Scientist: The target is nitrous oxide reductase from Flavobacteriales.

Its sequence, possibly a single domain of the protein, is: MKNLVLACAIILLSACSSGPKEIAYGVDNCDFCTMTITDKPYGTELVTDKGKVYKFDSVECMISYMNEHDDVPFAHVLTSTMDNPGPLQDVKTCSFLVSPNLPSPMGANITPYSTKEFAVKAQSEYQGEVYSFFQVQSIVKPNHGHTH

The starting minibinder is: SEEFRRELRRLFERLERRVSEDTLERALELLRRNGVSERQVQALEKFPKANAGNPKKVRDFLDMFFNIVFQ

Backbone model:
Amino acid sequence: MKNLVLACAIILLSACSSGPKEIAYGVDNCDFCTMTITDKPYGTELVTDKGKVYKFDSVECMISYMNEHDDVPFAHVLTSTMDNPGPLQDVKTCSFLVSPNLPSPMGANITPYSTKEFAVKAQSEYQGEVYSFFQVQSIVKPNHGHTH
Amino acid sequence: SEEFRRELRRLFERLERRVSEDTLERALELLRRNGVSERQVQALEKFPKANAGNPKKVRDFLDMFFNIVFQ
Repeated sequence: MKNLVLACAIILLSACSSGPKEIAYGVDNCDFCTMTITDKPYGTELVTDKGKVYKFDSVECMISYMNEHDDVPFAHVLTSTMDNPGPLQDVKTCSFLVSPNLPSPMGANITPYSTKEFAVKAQSEYQGEVYSFFQVQSIVKPNHGHTH
Repeated sequence: SEEFRRELRRLFERLERRVSEDTLERALELLRRNGVSERQVQALEKFPKANAGNPKKVRDFLDMFFNIVFQ
């Protein structure tokens, strides 16, 4: 009886976890486009206030999900980076290079960097424009869908 | 090109109304002819067919896809 109570307590504590989860590249599927997440610098993640985790293959798929779920509060908005692939970083501290010479998984050509300095260095090599996360969101916003 | 944009919009409007193989194949050919990546082509091939019973999901995906192609 004591061992069962202790086991239940451990399980309950684990179930209360609300933190970010690692992306399992080659295994996890994008929660927007459903393609397998394979490209380590481009993986992204959303975590809701209730601890639900959504994983994406690209910055553009994450932004697209956010646009379609604008009523959901997210506690974490996270990205891998080209200069530090794998570990997830808050997008507000990242810089993003948009360049046709650096293709991204779903074609918006958005590449995340851990600092503005790295993004500017990449810009000198690949051309393109350096954006904050707030700025880069406008690139993926729907343009009234089928009105054009 | 403007012709590419206009034709893809026309095909996507048809897909939003009804996911048909003929319309989908024409859209895939148009994308390949205009140099859209194979990963993007594969996503368009899979997503509307898998989600044909949910018109809102299909529309949201097609809107994202279109916006990215013509950003």

However plausible they seem, the structures and binding effects here are all predictions, not measurements.

In the binder, F47 on helix 3 rests against the target's C33 and T34. What does the mutation F47→Y do?

Colleague: That candidate ranks lower than the starting design, and the model finds no reliable placement for it. Tyrosine adds only a hydroxyl, so this target loop may have trouble accommodating a polar tip on the ring.

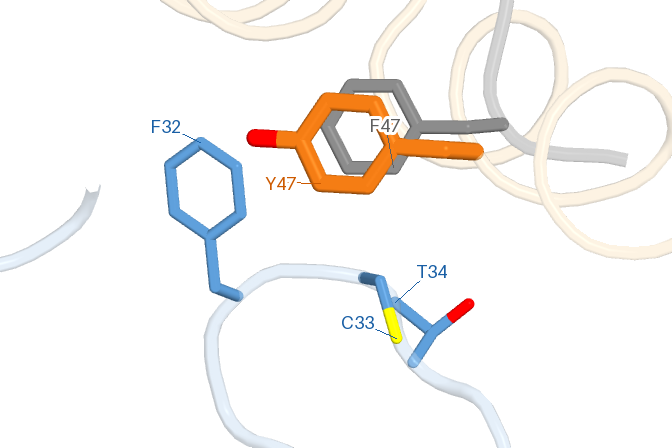
F47→Y beside target F32, C33 and T34, with the old side chain gray, the new one orange and target residues blue. In every panel, a dashed line is a polar contact in that particular model; the text counts only contacts that most of the models share.

Scientist: What about F12→E/K56→A? F12 on helix 1 has no lasting target contact, and K56 on helix 4 grazes the target's E68.

Colleague: The pair is computed to be strongly unfavorable, leaving the binding geometry uncertain. A charge replacing phenylalanine could disturb the binder's fold, and alanine gives up any attraction to E68, but I can't separate the two.

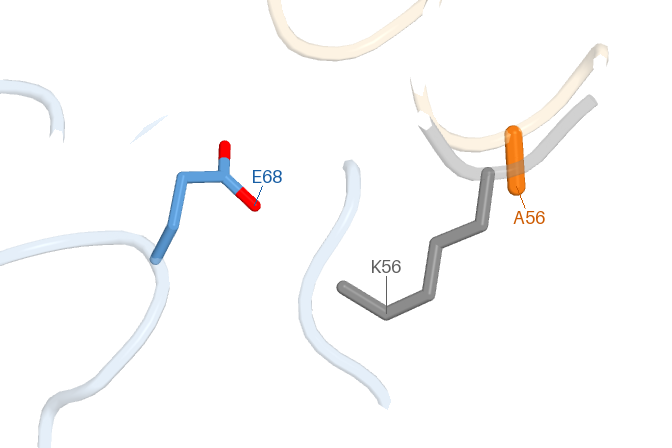
K56→A with the target's E68.

Scientist: E13, also on helix 1, makes no consistent contact with the target. How does E13→R fare?

Colleague: It ranks about level with the start, which remains the running best. Arginine finds no steady partner either, probably why reversing the charge matters so little.

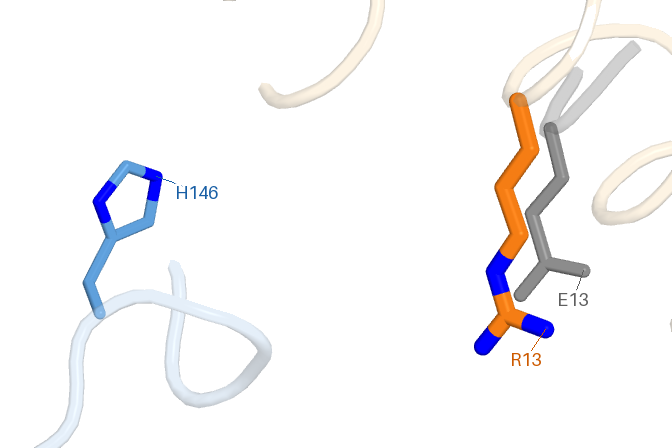
E13→R shown with target H146.

Scientist: And D63→N, on helix 4, where the aspartate has no regular target partner?

Colleague: The ranking is essentially unchanged, so the mutation isn't kept. Asparagine brushes the target's N143, apparently too lightly to matter.

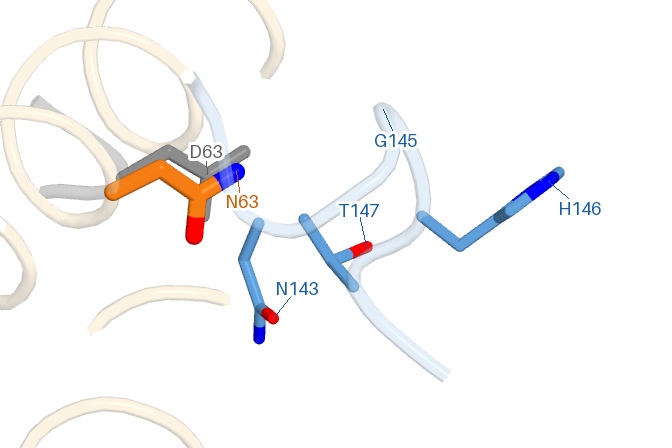
D63→N with target N143, G145, H146 and T147.

Scientist: F61 on helix 4 lies against the target's C33. What happens with F61→D?

Colleague: By the model, it is far less likely to bind, and no dependable pose emerges. Aspartate is small and costly to strip of water, so it is probably a poor substitute for a ring covering cysteine.

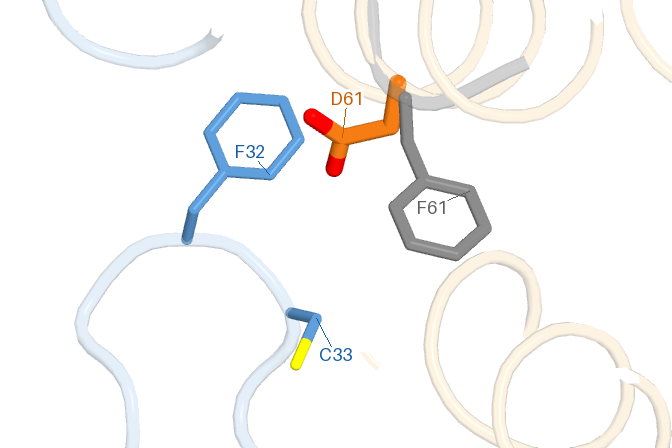
F61→D, overlaid on the earlier design's pose, with target F32 and C33.

Scientist: Take F66→Y/N67→D on the same helix. F66 has no persistent target contact, while N67 skims the target's V140 and K141.

Colleague: This candidate ranks lower. Y66 still has no partner, D67 lightly touches target K141, P142 and G145, and binder Q71 gains a hydrogen bond to the backbone of target G107. Those contacts don't explain the drop.

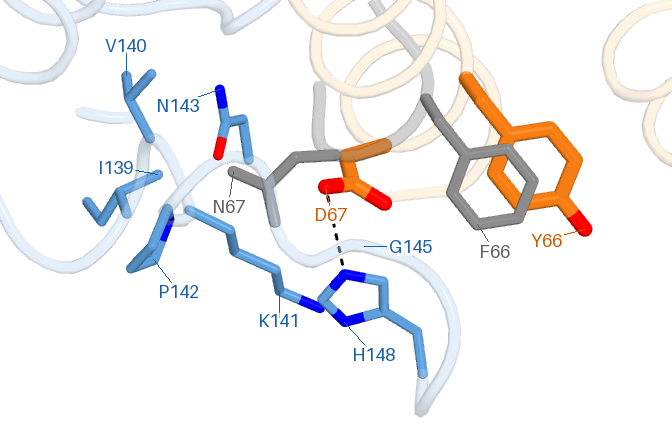
F66→Y/N67→D with target residues including V140, K141, P142 and G145.

Scientist: How about E16→M/Q42→N? E16 on helix 1 holds no stable contact, and Q42 on helix 3 just reaches the target's M35.

Colleague: It ranks much lower, with no trustworthy placement. Such sparse original contacts don't account for that, and neither mutation can be singled out.

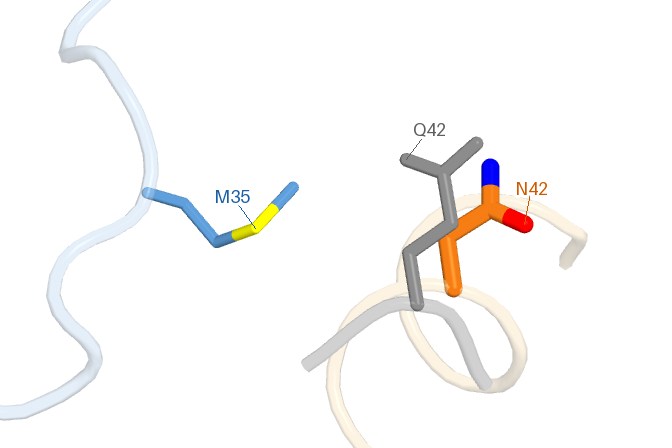
Q42→N next to target M35.

Scientist: R39 on helix 3 forms a salt bridge with target D57, presses against M35 and P105, and hydrogen-bonds to the backbones of T36 and P105. What does R39→Q give?

Colleague: A candidate computed to be highly unfavorable, whose bound position is unresolved. Glutamine can donate hydrogen bonds, but it is shorter and neutral, so it cannot form the salt bridge and probably cannot span those partners.

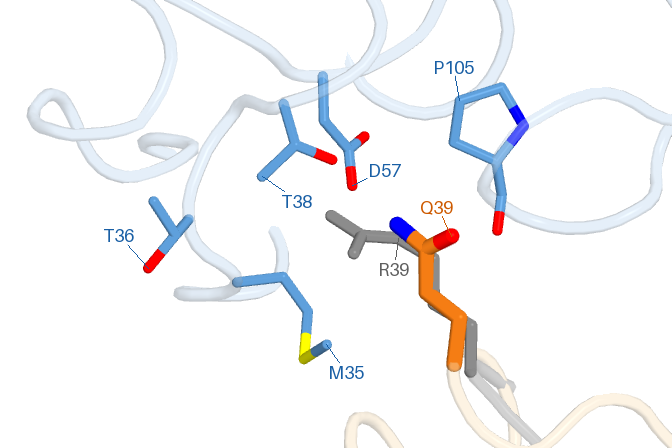
R39→Q among target M35, T36, T38, D57 and P105.

Scientist: R5 on helix 1 doesn't consistently touch the target. What comes of R5→L?

Colleague: The model makes it less likely to bind and can't place it with confidence. No lost contact explains this; an indirect effect of swapping charge for a greasy side chain is possible.

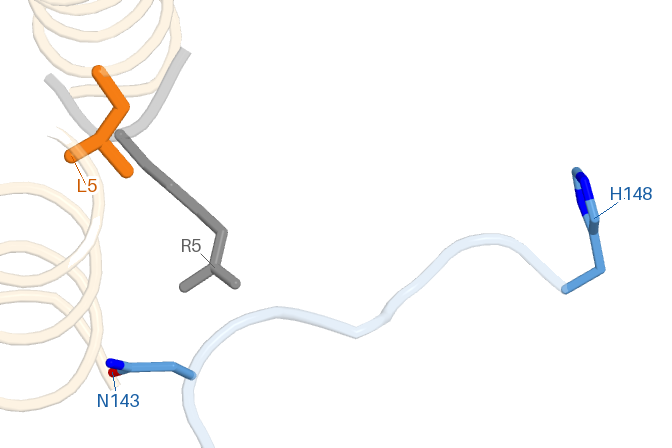
R5→L shown with target N143 and H148.

Scientist: And R39→S/Q42→N? That changes the arginine paired with target D57 and the glutamine grazing target M35.

Colleague: It ranks far below the running best, without a reliable pose. Serine presumably cannot replace arginine's network, though Q42→N also appears in the earlier pair that falls sharply, so either could contribute.

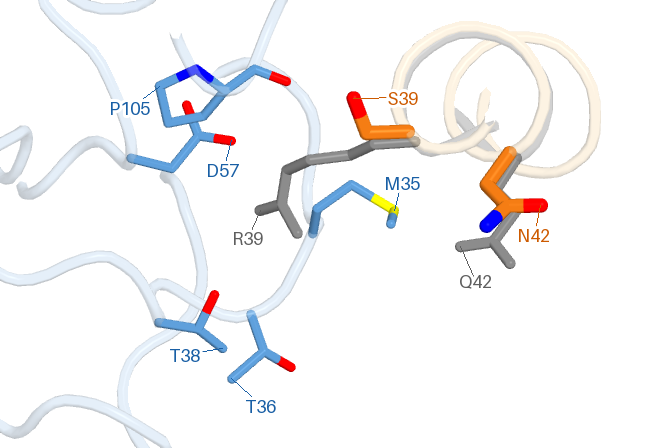
R39→S/Q42→N, overlaid on the earlier design's pose, with target M35, T36, D57 and P105.

Scientist: Consider R39→L/Q71→Y. Besides that arginine, it changes Q71 in the binder's terminal loop, which touches target A108 and hydrogen-bonds to its backbone.

Colleague: The combination is computed to be very unfavorable, and its contacts are uncertain. Leucine offers nonpolar bulk without charge or side-chain hydrogen bonds. That fits a need for R39, although tyrosine's share is unknown.

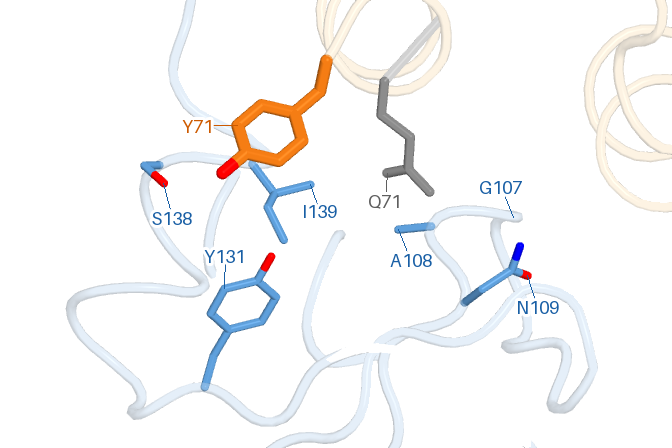
Q71→Y with target residues including G107, A108 and N109.

Scientist: On helix 3, Q40 lies against target M106 and hydrogen-bonds to its backbone, while A43 nestles against target M35 and M106. What about Q40→N/A43→M?

Colleague: Binding is much less likely by the model, which settles on no clear arrangement. Asparagine may fall short of the backbone, or the new methionine may crowd the target's methionines, or both.

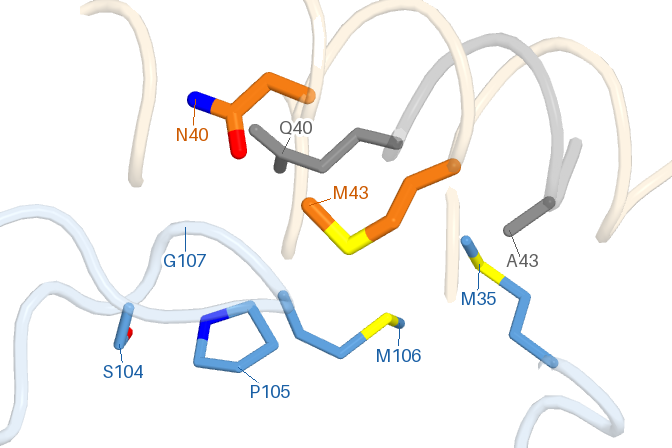
Q40→N/A43→M with target M35, P105 and M106.

Scientist: The binder's M64 on helix 4 contacts the target's F32 and S64. How does M64→F do?

Colleague: It ranks far higher and becomes the running best. The ring keeps those partners and adds target E60, C61, M106 and V140. Binder Q71 gains a hydrogen bond to target G107's backbone, while R39 loses its bond to target P105. The broad, rigid ring probably fills a hollow that methionine leaves partly empty.

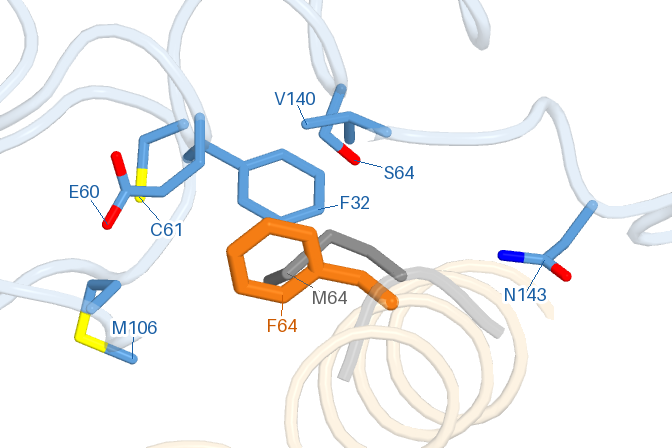
M64→F amid target F32, E60, C61, S64, M106 and V140.

Scientist: With F64 in place, what does F47→I do? The old ring sits against target C33 and T34.

Colleague: It is computed to be strongly unfavorable. Isoleucine keeps C33 but loses T34, suggesting that a shorter side chain, branched near the backbone, covers this loop poorly.

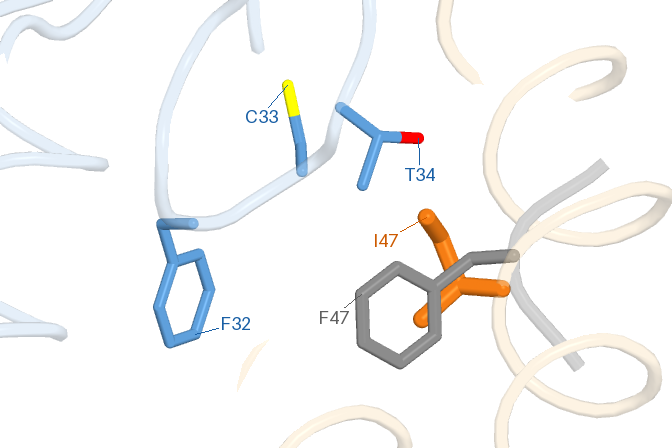
F47→I beside target F32, C33 and T34.

Scientist: In the running best, Q42 leans on target M35. What about Q42→E?

Colleague: It ranks about the same and isn't carried forward. Glutamate keeps the M35 contact, while binder F64 loses touch with target V140. Side-chain length may matter more than charge here.

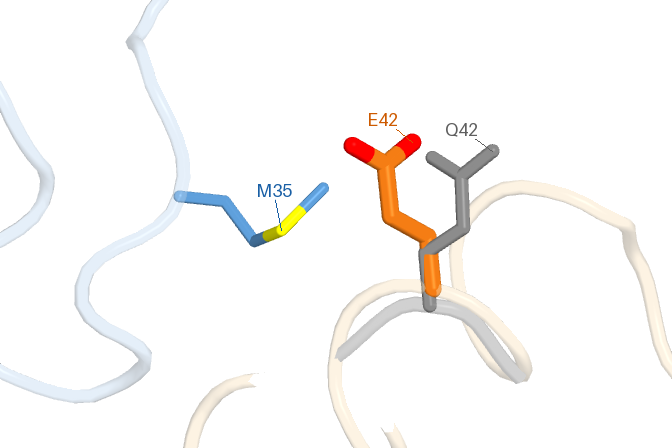
Q42→E next to target M35.

Scientist: And A50→K/D60→N? A50 on helix 3 has no steady partner, while D60 on helix 4 sits against the target's E68, another negative charge.

Colleague: By the model this candidate is more likely to bind, and both mutations join the running best. N60 stays against E68 and now hydrogen-bonds to it, while K50 grazes target T34. Replacing repulsion with a hydrogen bond is a plausible reason, but neither mutation is tested alone.

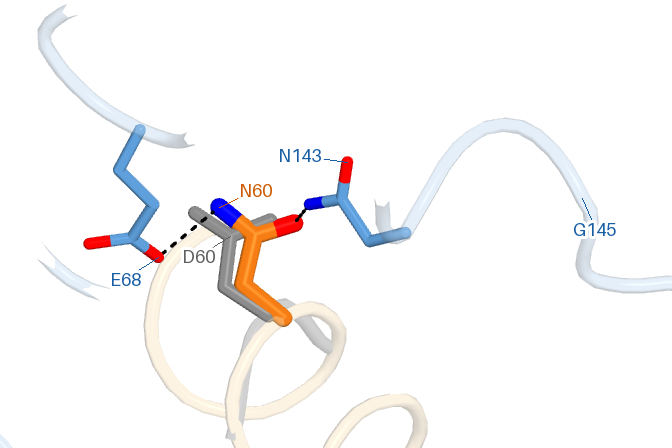
D60→N with target E68, N143 and G145.

Scientist: F65 on helix 4 makes no sustained target contact. What is the effect of F65→V?

Colleague: It ranks lower, so F65 stays. Valine has no target partner either, although binder R39 picks up target M106 and F64 picks up target C61. Those gains don't explain the decline; perhaps the larger residue supports the binder's own fold.

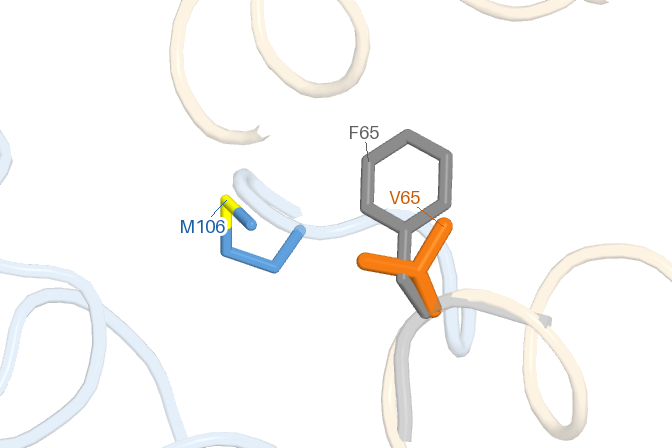
F65→V shown with target M106.

Scientist: What about K46→Q/F47→M on helix 3? K46 only brushes target M35, and F47 covers target C33 and T34.

Colleague: The pair is computed to be favorable and is kept. Q46 hydrogen-bonds to both the backbone and side chain of T34 and rests on M35, while M47 retains C33 and T34. Flexible, unbranched methionine may follow the loop as isoleucine cannot, without tyrosine's hydroxyl. Still, the gain could come from either mutation or both.

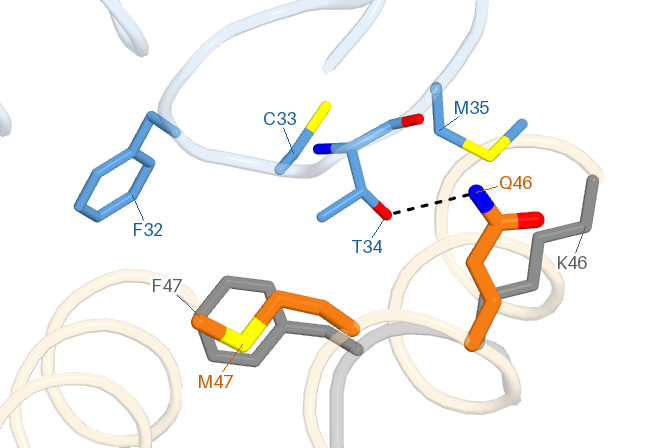
K46→Q/F47→M along target F32, C33, T34 and M35.

Scientist: Which design is the best overall?

Colleague: The one carrying K46→Q/F47→M/A50→K/D60→N/M64→F, which ranks far higher than the start and has a confidently predicted interface.

Its sequence is: SEEFRRELRRLFERLERRVSEDTLERALELLRRNGVSERQVQALEQMPKKNAGNPKKVRNFLDFFFNIVFQ

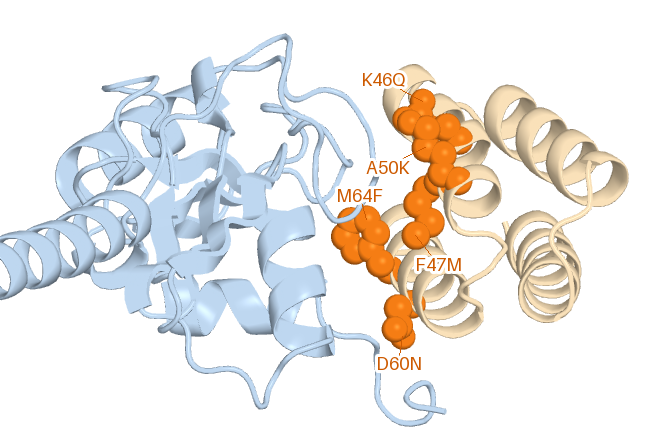
The whole final complex, with the target pale blue, the binder pale orange and side chains that differ from the start as orange spheres.

Scientist: So what does this target want from a binder?

Colleague: On helix 3, the predictions favor arginine at 39 to reach target D57 and the T36 backbone. They favor a nonpolar residue at 47 that spans target C33 and T34, either phenylalanine or, alongside Q46, methionine. With support only from paired mutations, they also favor glutamines at 40 and 46 for hydrogen bonds to target M106 and T34, and a small alanine at 43. Position 42 accepts glutamine or glutamate against target M35.

On helix 4, the clearest predicted gain is phenylalanine at 64, between target F32, S64 and M106. Binder F61 covers target F32 and C33, and a neutral amide at 60 appears to suit target E68. Binder I68 and Q71 complete the interface around target G107 and A108.

The predictions argue against replacing R39, putting aspartate at 61, using tyrosine or isoleucine at 47, or shortening 40 while enlarging 43. They also caution against treating residues such as R5 and F65 as free to change just because they lack steady target contacts.